Researcher: The target is ImpE, the avirulence-locus protein from Enterobacteriaceae, possibly just one domain of it. The binder is a 70-residue minibinder.
Target: MESLLAALACHDDTGEVDKHRNTALEAITDTGGQWNGGAFDWASDSDSRLGPVLELVTGGVYIWLPFSQIRSLESPQPTRLTDLLWKPINITLMNGDTHGAWLFTRYSGSESASDALRLCRETAWQDGPGETTVRALGQKVWLTSHGDISLLDMTHCTFHAQENDGA
Starting binder, the first reference: NNSSRRGFMKAKSLEVNGKKVYLMFFFYGDEVTVRIFWKGKAYTLRKRSSDREEAIEETIEEVREFVERN

This is the structural model for those sequences.
């Protein structure tokens, strides 16, 4: 977790960012789970600056929460135009604690993009600095082993418990 | 414990004809899924391999050829 946060916090020093990002990505394990659309063996945000990290707001504070700390996410079906930007969710952590939060459903920077990206009708990817940065615009999407998950469409998601180093 | 039971991710890019192609590798057991980002679109390549470095090297060459033809 700390190395992933260090990679996310780097200020576009491409050599250091690339090292931190790959170190963090290579250390990540067991992001499998289930969502309302089915099961998956692994998941990652399609924006490589995040990867297996969820960005959210809780208690008015913006935080990064690794998938490894999440047991489940629950949200109502989207019904408001603002749900295209963010929606309410309940997060249950691996320790059982539950928190209310706001989940981003559109990538930041999309407000100046095409209508399709602004309105979450599609996702597009653009080059970033260095060798490891892909920036996403439009509808926020997780890549999974069994297809992509749109965070706008996700109303239920559970992650498998993280049991390191099985025999 | 062994690494074949755990997921593993790696990000990498290559340059072909002056354009960057971004790759995100996902290893799970012997399954390798590669998401290839090029010209604003994403493509998926799936293969099986027990040698992660070899899979990366093979994928890079496959992607280079794909990009050069399109």
């Amino acid at each position: 977790m700390e190395s992933l946060l260090a990679a996310l916090a780097c200020h576009d020093d491409t050599g250091e960012v690339d090292k931190h990002r790959n170190t963090a990505l290579e250390a990540i394990t067991d992001t499998g789970g289930q969502w309302n659309g089915g099961a998956f063996d692994w998941a990652s945000d399609s924006d490589s600056r995040l990867g297996p990290v969820l960005e959210l707001v809780t208690g008015g504070v913006y935080i990064w929460l690794p998938f490894s700390q999440i047991r489940s996410l629950e949200s109502p079906q989207p019904t408001r135009l603002t749900d295209l930007l963010w929606k309410p969710i309940n997060i249950t952590l691996m320790n059982g604690d539950t928190h209310g939060a706001w989940l981003f459903t559109r990538y930041s920077g999309s407000e100046s993009a095409s209508d399709a990206l602004r309105l979450c009708r599609e996702t597009a990817w653009q080059d970033g600095p260095g060798e490891t940065t892909v920036r996403a615009l439009g509808q926020k999407v997780w890549l999974t082993s069994h297809g992509d998950i749109s965070l706008l469409d996700m109303t239920h998601c559970t992650f498998h418990a993280q049991e390191n180093d099985g025999a | 414990n062994n690494s074949s039971r755990r997921g593993f991710m790696k990000a990498k890019s290559l340059e072909v004809n002056g354009k960057k192609v971004y790759l995100m590798f996902f290893f799970y057991g012997d399954e390798v899924t590669v998401r290839i980002f090029w010209k604003g679109k994403a493509y998926t390549l799936r293969k099986r391999s027990s040698d992660r470095e070899e899979a990366i090297e093979e994928t890079i060459e496959e992607v280079r050829e794909f990009v050069e033809r399109n």
Every structure and every binding effect discussed here is computed, not measured. The first mutant pairs Y22N, in the binder's strand 2, with G29R, in a loop. What happens?

Modeller: The modelled interaction gets much stronger, so both replacements enter the reference. Y22 packs against the target's T132, T133 and V134. N22 keeps only V134 but gains a hydrogen bond to the target's D127. Position 29 has no steady target contact before or after. A small polar side chain probably suits the spot beside acidic D127, though the pair was not separated. Nearby, the binder's K20 also gains a hydrogen bond to the backbone of E131.

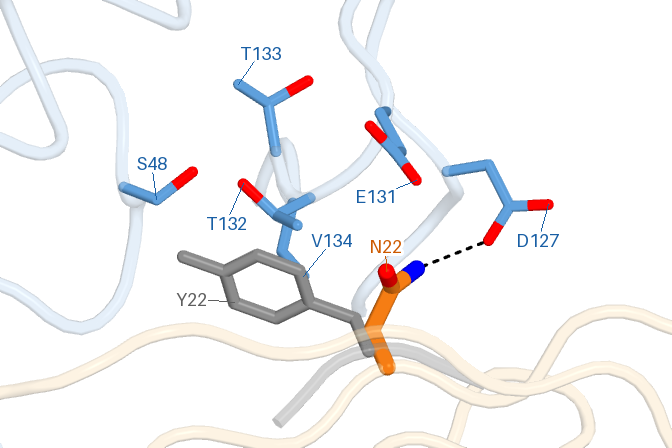
Y22N, with the old side chain in gray, the new one in orange and target residues including D127, T132 and V134 in blue. Here and below, any dashes link polar atoms that lie close in one sampled model; some don't hold up in repeat predictions, and the text doesn't count them.

Researcher: From that reference, take R6M in the loop before strand 1, together with R46H in strand 4.

Modeller: Predicted binding stays about the same, and the reference is unchanged. R6 only grazes the target's I28, D30 and N164, and M6 has no steady contact. R46 hydrogen-bonds to the backbone of the target's S145, whereas H46 merely brushes that residue. F8 in the binder gains packing on I28, T29 and D30, which may offset the loss.

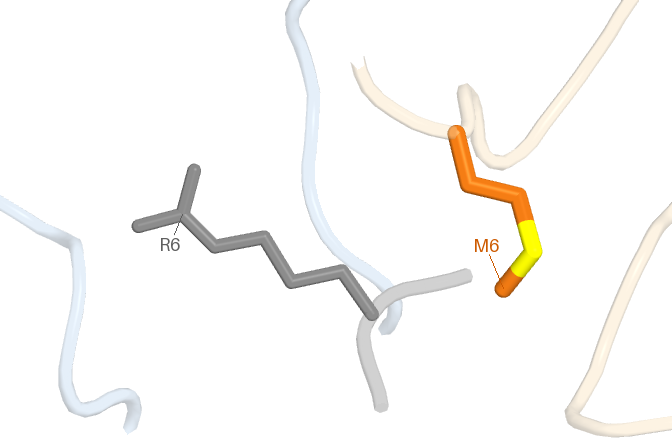
R6M, with the old binder laid onto the new pose; no target residue is close enough to be drawn.

Researcher: What about Y28K in strand 2 with K41W in strand 4?

Modeller: This mutant is predicted to bind much worse, so neither replacement is kept. Y28 packs on the target's D41 and W42. K28 turns to D30 instead, forming a salt bridge and leaving W42. Losing an aromatic partner for W42 may cost more than the new charge pair returns. K41 touches W125 only lightly and W41 not steadily at all, but its share of the damage cannot be ruled out.

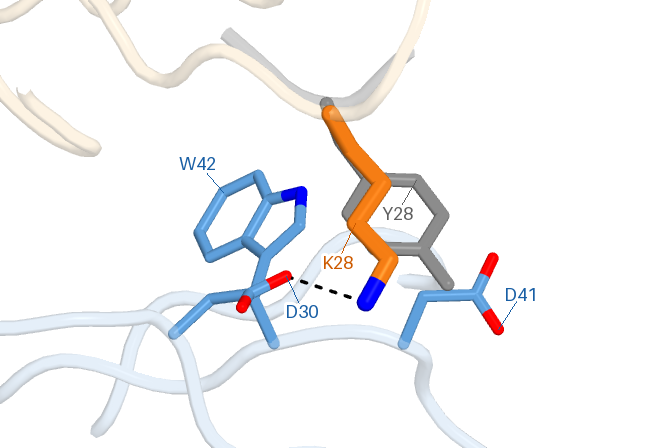
Y28K, with the target's D30, D41 and W42.

Researcher: Next is A11V in strand 1, joined by R46A in strand 4.

Modeller: There is no real change in the modelled interaction, and the reference stands. A11 barely meets the target's T132, while V11 packs against it, as a larger apolar side chain can. A46 loses the hydrogen bond to the backbone of S145. The binder also shifts, and its G7 and F8 gain backbone hydrogen bonds with the target's E26 and I28. These gains may balance the loss.

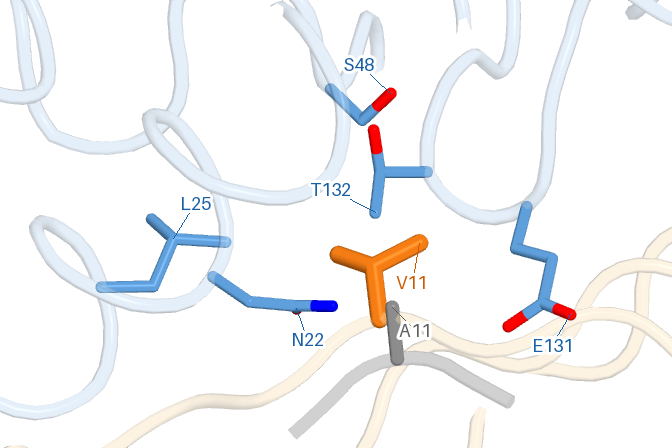
A11V, with target residues including N22, L25 and T132.

Researcher: Then N2Y, near the start of the chain, combined with K20Y in strand 2. Does the reference move?

Modeller: It does not: the modelled interaction gets much weaker. K20 makes hydrogen bonds to the backbone of the target's G130 and E131, while N2 has no steady target contact. In the mutant, neither tyrosine is placed reliably, so the contacts cannot explain the drop or divide it between the two replacements.

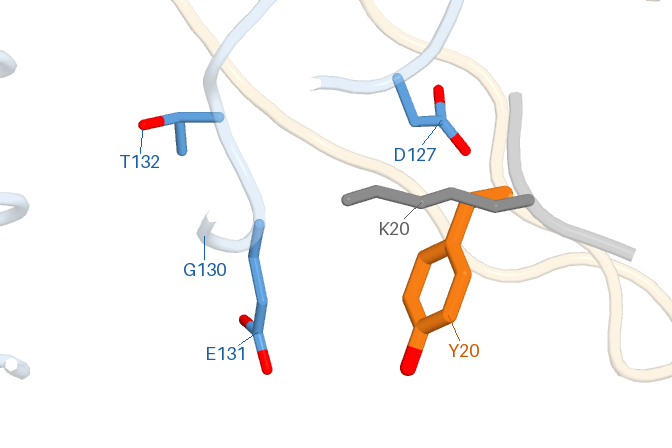
K20Y, with the target's D127, G130, E131 and T132.

Researcher: Strand 2 again, with K20E and N22Q together.

Modeller: Binding is predicted to be much worse, and both are dropped. E20 gives up the hydrogen bonds to G130 and E131 and brings a negative charge close to the target's D127. Q22 still hydrogen-bonds to D127 and packs on V134, and even adds a hydrogen bond to the backbone of E131. Repulsion between E20 and D127 is therefore the likelier cause, though not an isolated one.

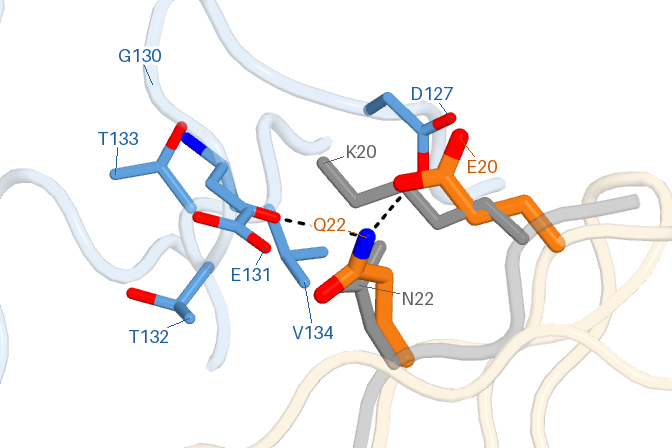
N22Q and K20E, with target residues including D127, G130, E131 and V134.

Researcher: How does K12R in strand 1 fare alongside F26I in strand 2?

Modeller: The modelled interaction weakens, so the reference keeps K12 and F26. Position 12 only grazes the target's T132 with either side chain. F26 packs on W42, S44 and L143, but I26 reaches W42 alone. The smaller, non-aromatic side chain probably fills this apolar patch less well.

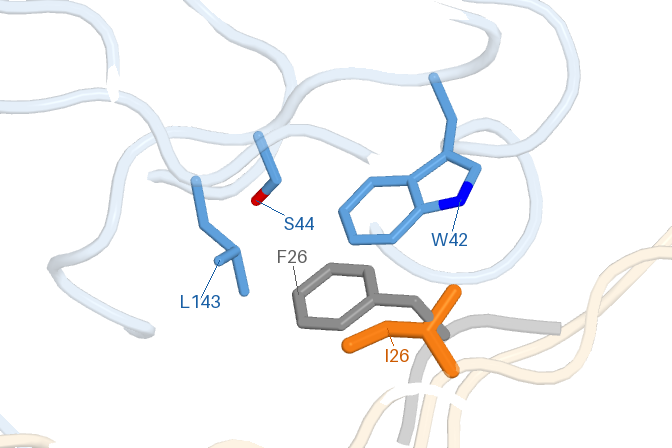
F26I, with the target's W42, S44 and L143.

Researcher: Now two neighbours in the loop before strand 1, R6K and G7P.

Modeller: The mutant is predicted to bind better, and both replacements join Y22N and G29R in the reference. R6 and G7 only skim the target. K6 packs on T29, and P7 packs on I28, T29 and W42. Proline offers an apolar surface that glycine lacks, which may help here, but the two effects were not tested apart.

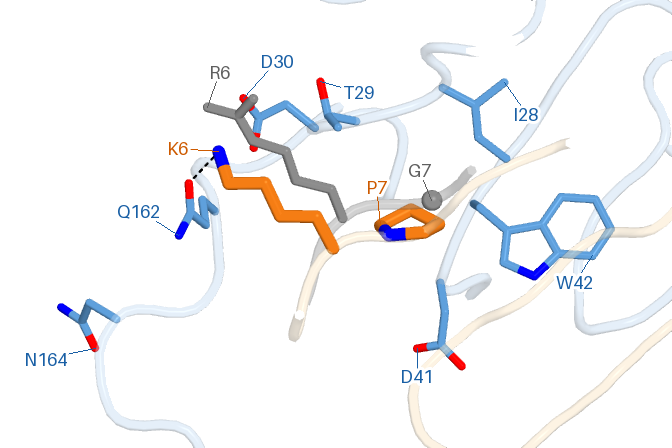
G7P and R6K, with target residues including I28, T29 and W42.

Researcher: Against this new reference, consider F26V in strand 2 with K41W in strand 4.

Modeller: A much weaker modelled interaction results, and neither is carried forward. F26 now packs on the target's I28 as well as W42, S44 and L143. Neither V26 nor W41 has a dependable position in the model, so the new contacts cannot be read. Losing the large aromatic ring may well matter, but K41W is a possible contributor too.

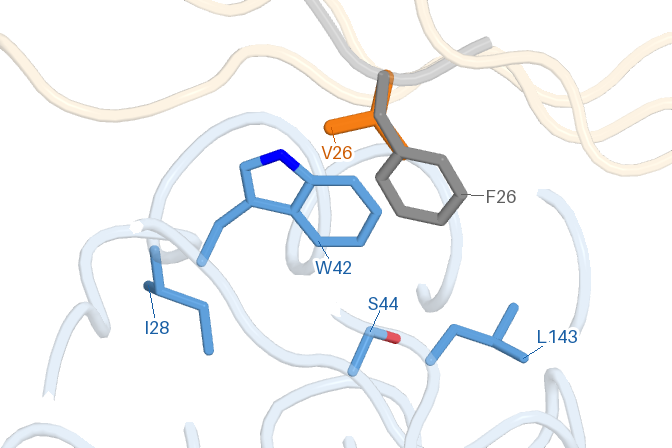
F26V, with the target's I28, W42, S44 and L143.

Researcher: Does A11L in strand 1 do anything when paired with R29G, which restores the original loop glycine?

Modeller: Hardly: predicted binding is about level, and the reference keeps A11 and R29. L11 still only skims the target, at S48 and T132, despite its extra bulk. Neither R29 nor G29 makes a steady target contact. That fits the flat result and hints that the arginine at 29 contributes little.

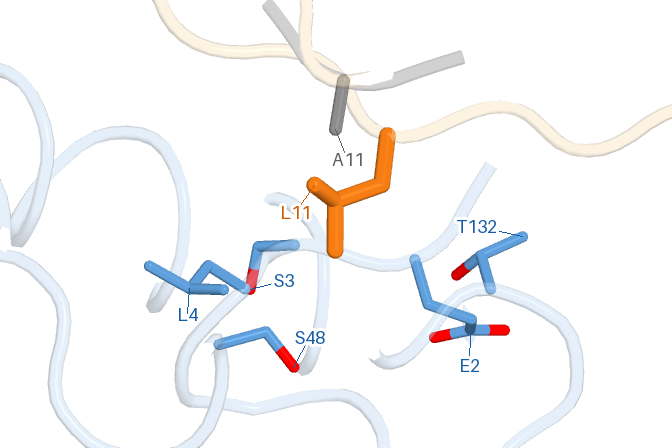
A11L, with target residues including L4, S48 and T132.

Researcher: The next mutant has R35K in strand 3 and A42M in strand 4.

Modeller: It is predicted to bind better, so both enter the reference. K35 retains what R35 had, packing on the target's L143 and a salt bridge with D148. M42 keeps A42's contact with W125 and extends to L143. The longer apolar side chain is a plausible source of the gain, although the replacements came together. K20 also gains packing on D127.

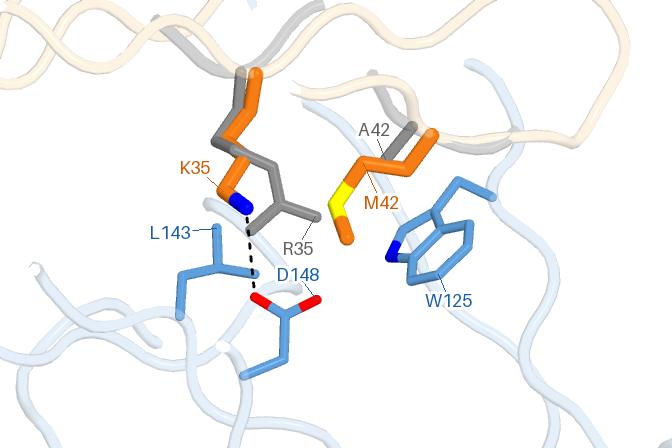
R35K and A42M, with the target's W125, L143 and D148.

Researcher: Back to strand 2, with K20Q and N22H on the updated reference.

Modeller: The prediction barely moves, and K20 and N22 stay. Q20 still packs on the target's D127 but loses the hydrogen bonds to the backbone of G130 and E131. H22 keeps the hydrogen bond to D127 and the packing on V134, and adds packing on T132. That addition may compensate for what Q20 loses.

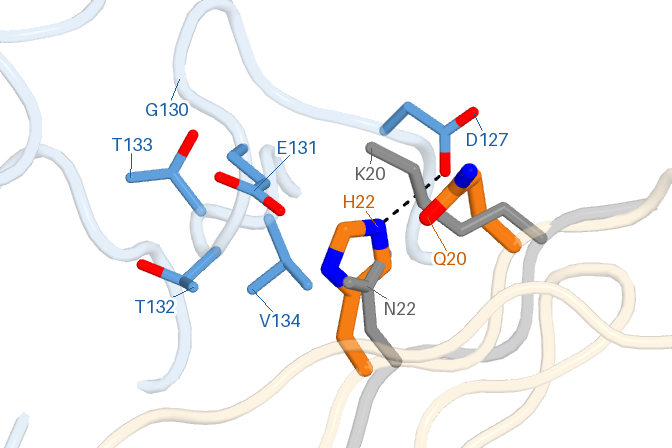
N22H and K20Q, with target residues including D127, G130, E131 and T132.

Researcher: And two positions in strand 3, K35E with F37R?

Modeller: Predicted binding becomes much worse, and the binder adopts a different pose. E35 still packs on the target's L143, and now on W125, but its negative charge lies close to D148, where K35 made a salt bridge. R37 leaves W125 and V134 for a salt bridge with E122 and a hydrogen bond to the backbone of R121. Repulsion at D148 and the lost aromatic packing are both plausible causes. The reference is unchanged.

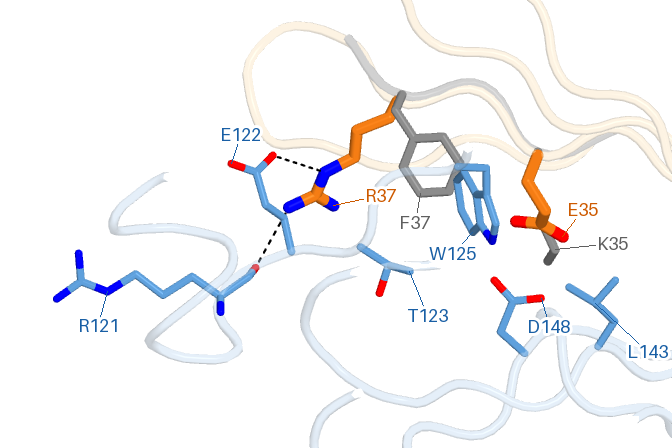
F37R and K35E, with the old binder laid onto the new pose and target residues including E122, W125 and D148.

Researcher: Try F8Y in strand 1 with R69S in the helix.

Modeller: The two designs are predicted to bind about equally well, so the reference stays put. F8 and Y8 each make only light contact with the target's I28, and position 69 has no steady target contact either way. With so little touching the target, a flat result is unsurprising.

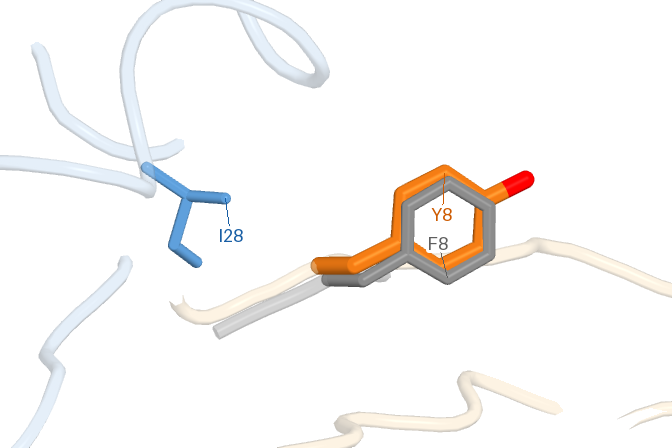
F8Y, with the target's I28.

Researcher: A11V returns, this time beside R46F in strand 4.

Modeller: This time the modelled interaction gets weaker, and both are left out. V11 again packs on the target's T132, while F46 loses the hydrogen bond to the backbone of S145. A11V with R46A made no real difference in an earlier reference, which casts suspicion on F46. Yet A46 lost the same bond, so the contacts alone do not explain the drop.

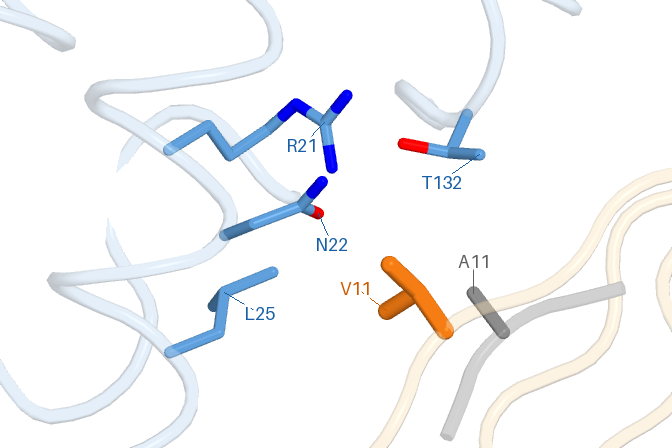
A11V, with the target's R21, N22, L25 and T132.

Researcher: K20Q also comes back, now with F37I in strand 3.

Modeller: Binding is predicted to be much worse, and the reference holds. Q20 has no steady target contact here. I37 keeps W125 but loses V134. The binder shifts too: P7 lets go of the target's I28 and T29, and R46 loses its bond to S145. Since K20Q was tolerated beside N22H, the loss of the aromatic side chain at 37 is the stronger suspect, though not a proven one.

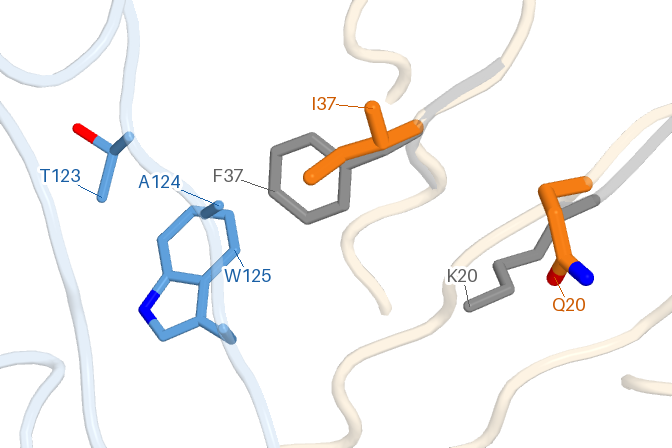
F37I and K20Q, with the old binder laid onto the new pose and the target's T123, A124 and W125.

Researcher: What does F26M in strand 2 do with G40A, in the loop between strands 3 and 4?

Modeller: It makes the modelled interaction weaker, so F26 and G40 remain. M26 packs only on the target's W42, losing I28, S44 and L143. A40 preserves the backbone hydrogen bond with W125. Methionine is apolar but lacks an aromatic ring, and that may be why it falls short. K6 and M24 also lose their packing on T29 and V134.

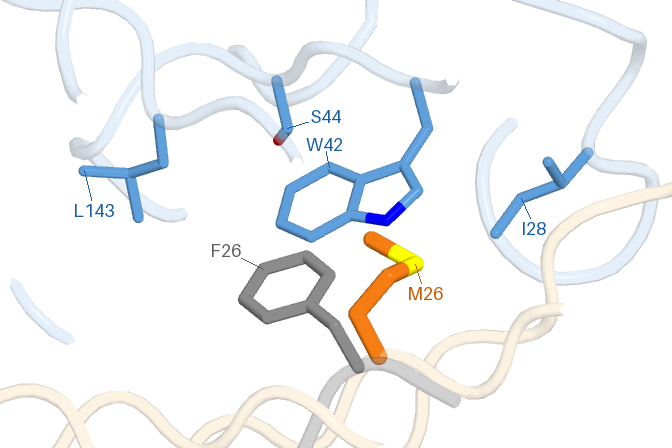
F26M, with the target's I28, W42, S44 and L143.

Researcher: Finally for strand 3, K35E again, with R46K in strand 4.

Modeller: The mutant is predicted to bind much worse and settles in a different pose, so neither replacement is kept. K46 still hydrogen-bonds to the backbone of the target's S145. E35 packs on W125, L143 and D148, but again sets a negative charge near D148. Charge repulsion is the likely reason, as in the other mutant carrying K35E.

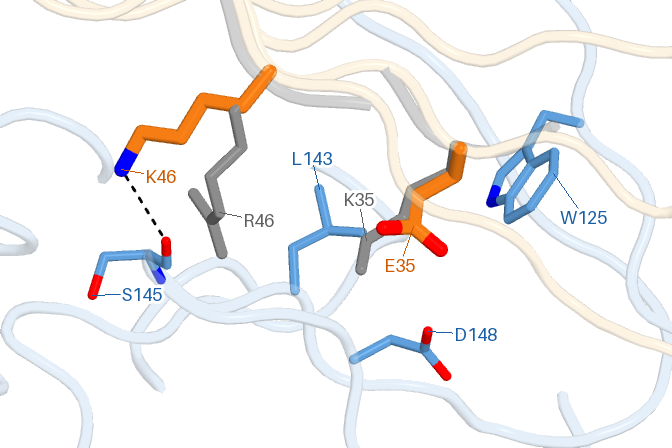
K35E and R46K, with the old binder laid onto the new pose and the target's W125, L143, S145 and D148.

Researcher: Which design does that leave as the best?

Modeller: The reference carrying Y22N, G29R, R6K, G7P, R35K and A42M, whose modelled interaction is much stronger than the starting design's.
Best design: NNSSRKPFMKAKSLEVNGKKVNLMFFFYRDEVTVKIFWKGKMYTLRKRSSDREEAIEETIEEVREFVERN

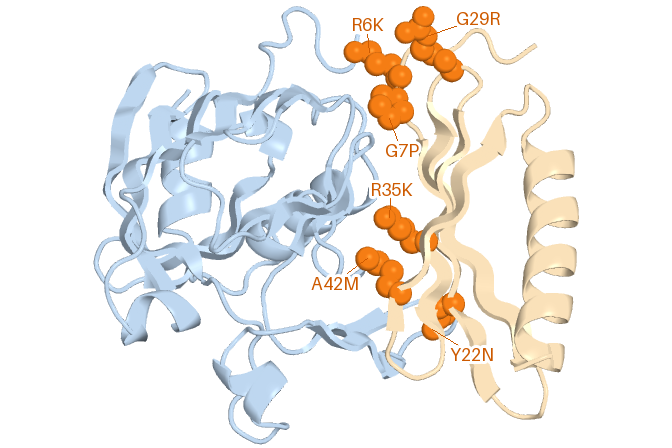
The whole complex, with the target in pale blue, the binder in pale orange and the side chains that differ from the start as orange spheres.

Researcher: So what does this target want from a binder?

Modeller: The predictions favor an aromatic, apolar centre edged by well-placed charge. F26 should stay phenylalanine: isoleucine, valine and methionine all came out worse, each alongside another replacement. F37, over the target's W125 and V134, also looks best left aromatic, and Y28 seems to suit D41 and W42 better than lysine does. Around them, P7 and M42 add apolar contact, at I28, T29 and W42 and at W125 and L143.

Near acidic D148, position 35 wants a positive charge. Arginine and lysine both form the salt bridge, and both mutants with glutamate fared far worse. Position 20 should likewise avoid glutamate near D127. Lysine is the safe choice there, and glutamine was tolerated once. At 22, a side chain that can hydrogen-bond to D127 looks suitable: asparagine came in with a large gain, and histidine held level.

Other positions are more forgiving. Changes at 8, 11 and 29 made little difference in at least one mutant each. The hydrogen bond from R46 to S145 seems dispensable, though phenylalanine at 46 is best avoided. K41W is also a poor bet, since both mutants containing it did badly, but each also changed an aromatic residue, so its own effect remains open.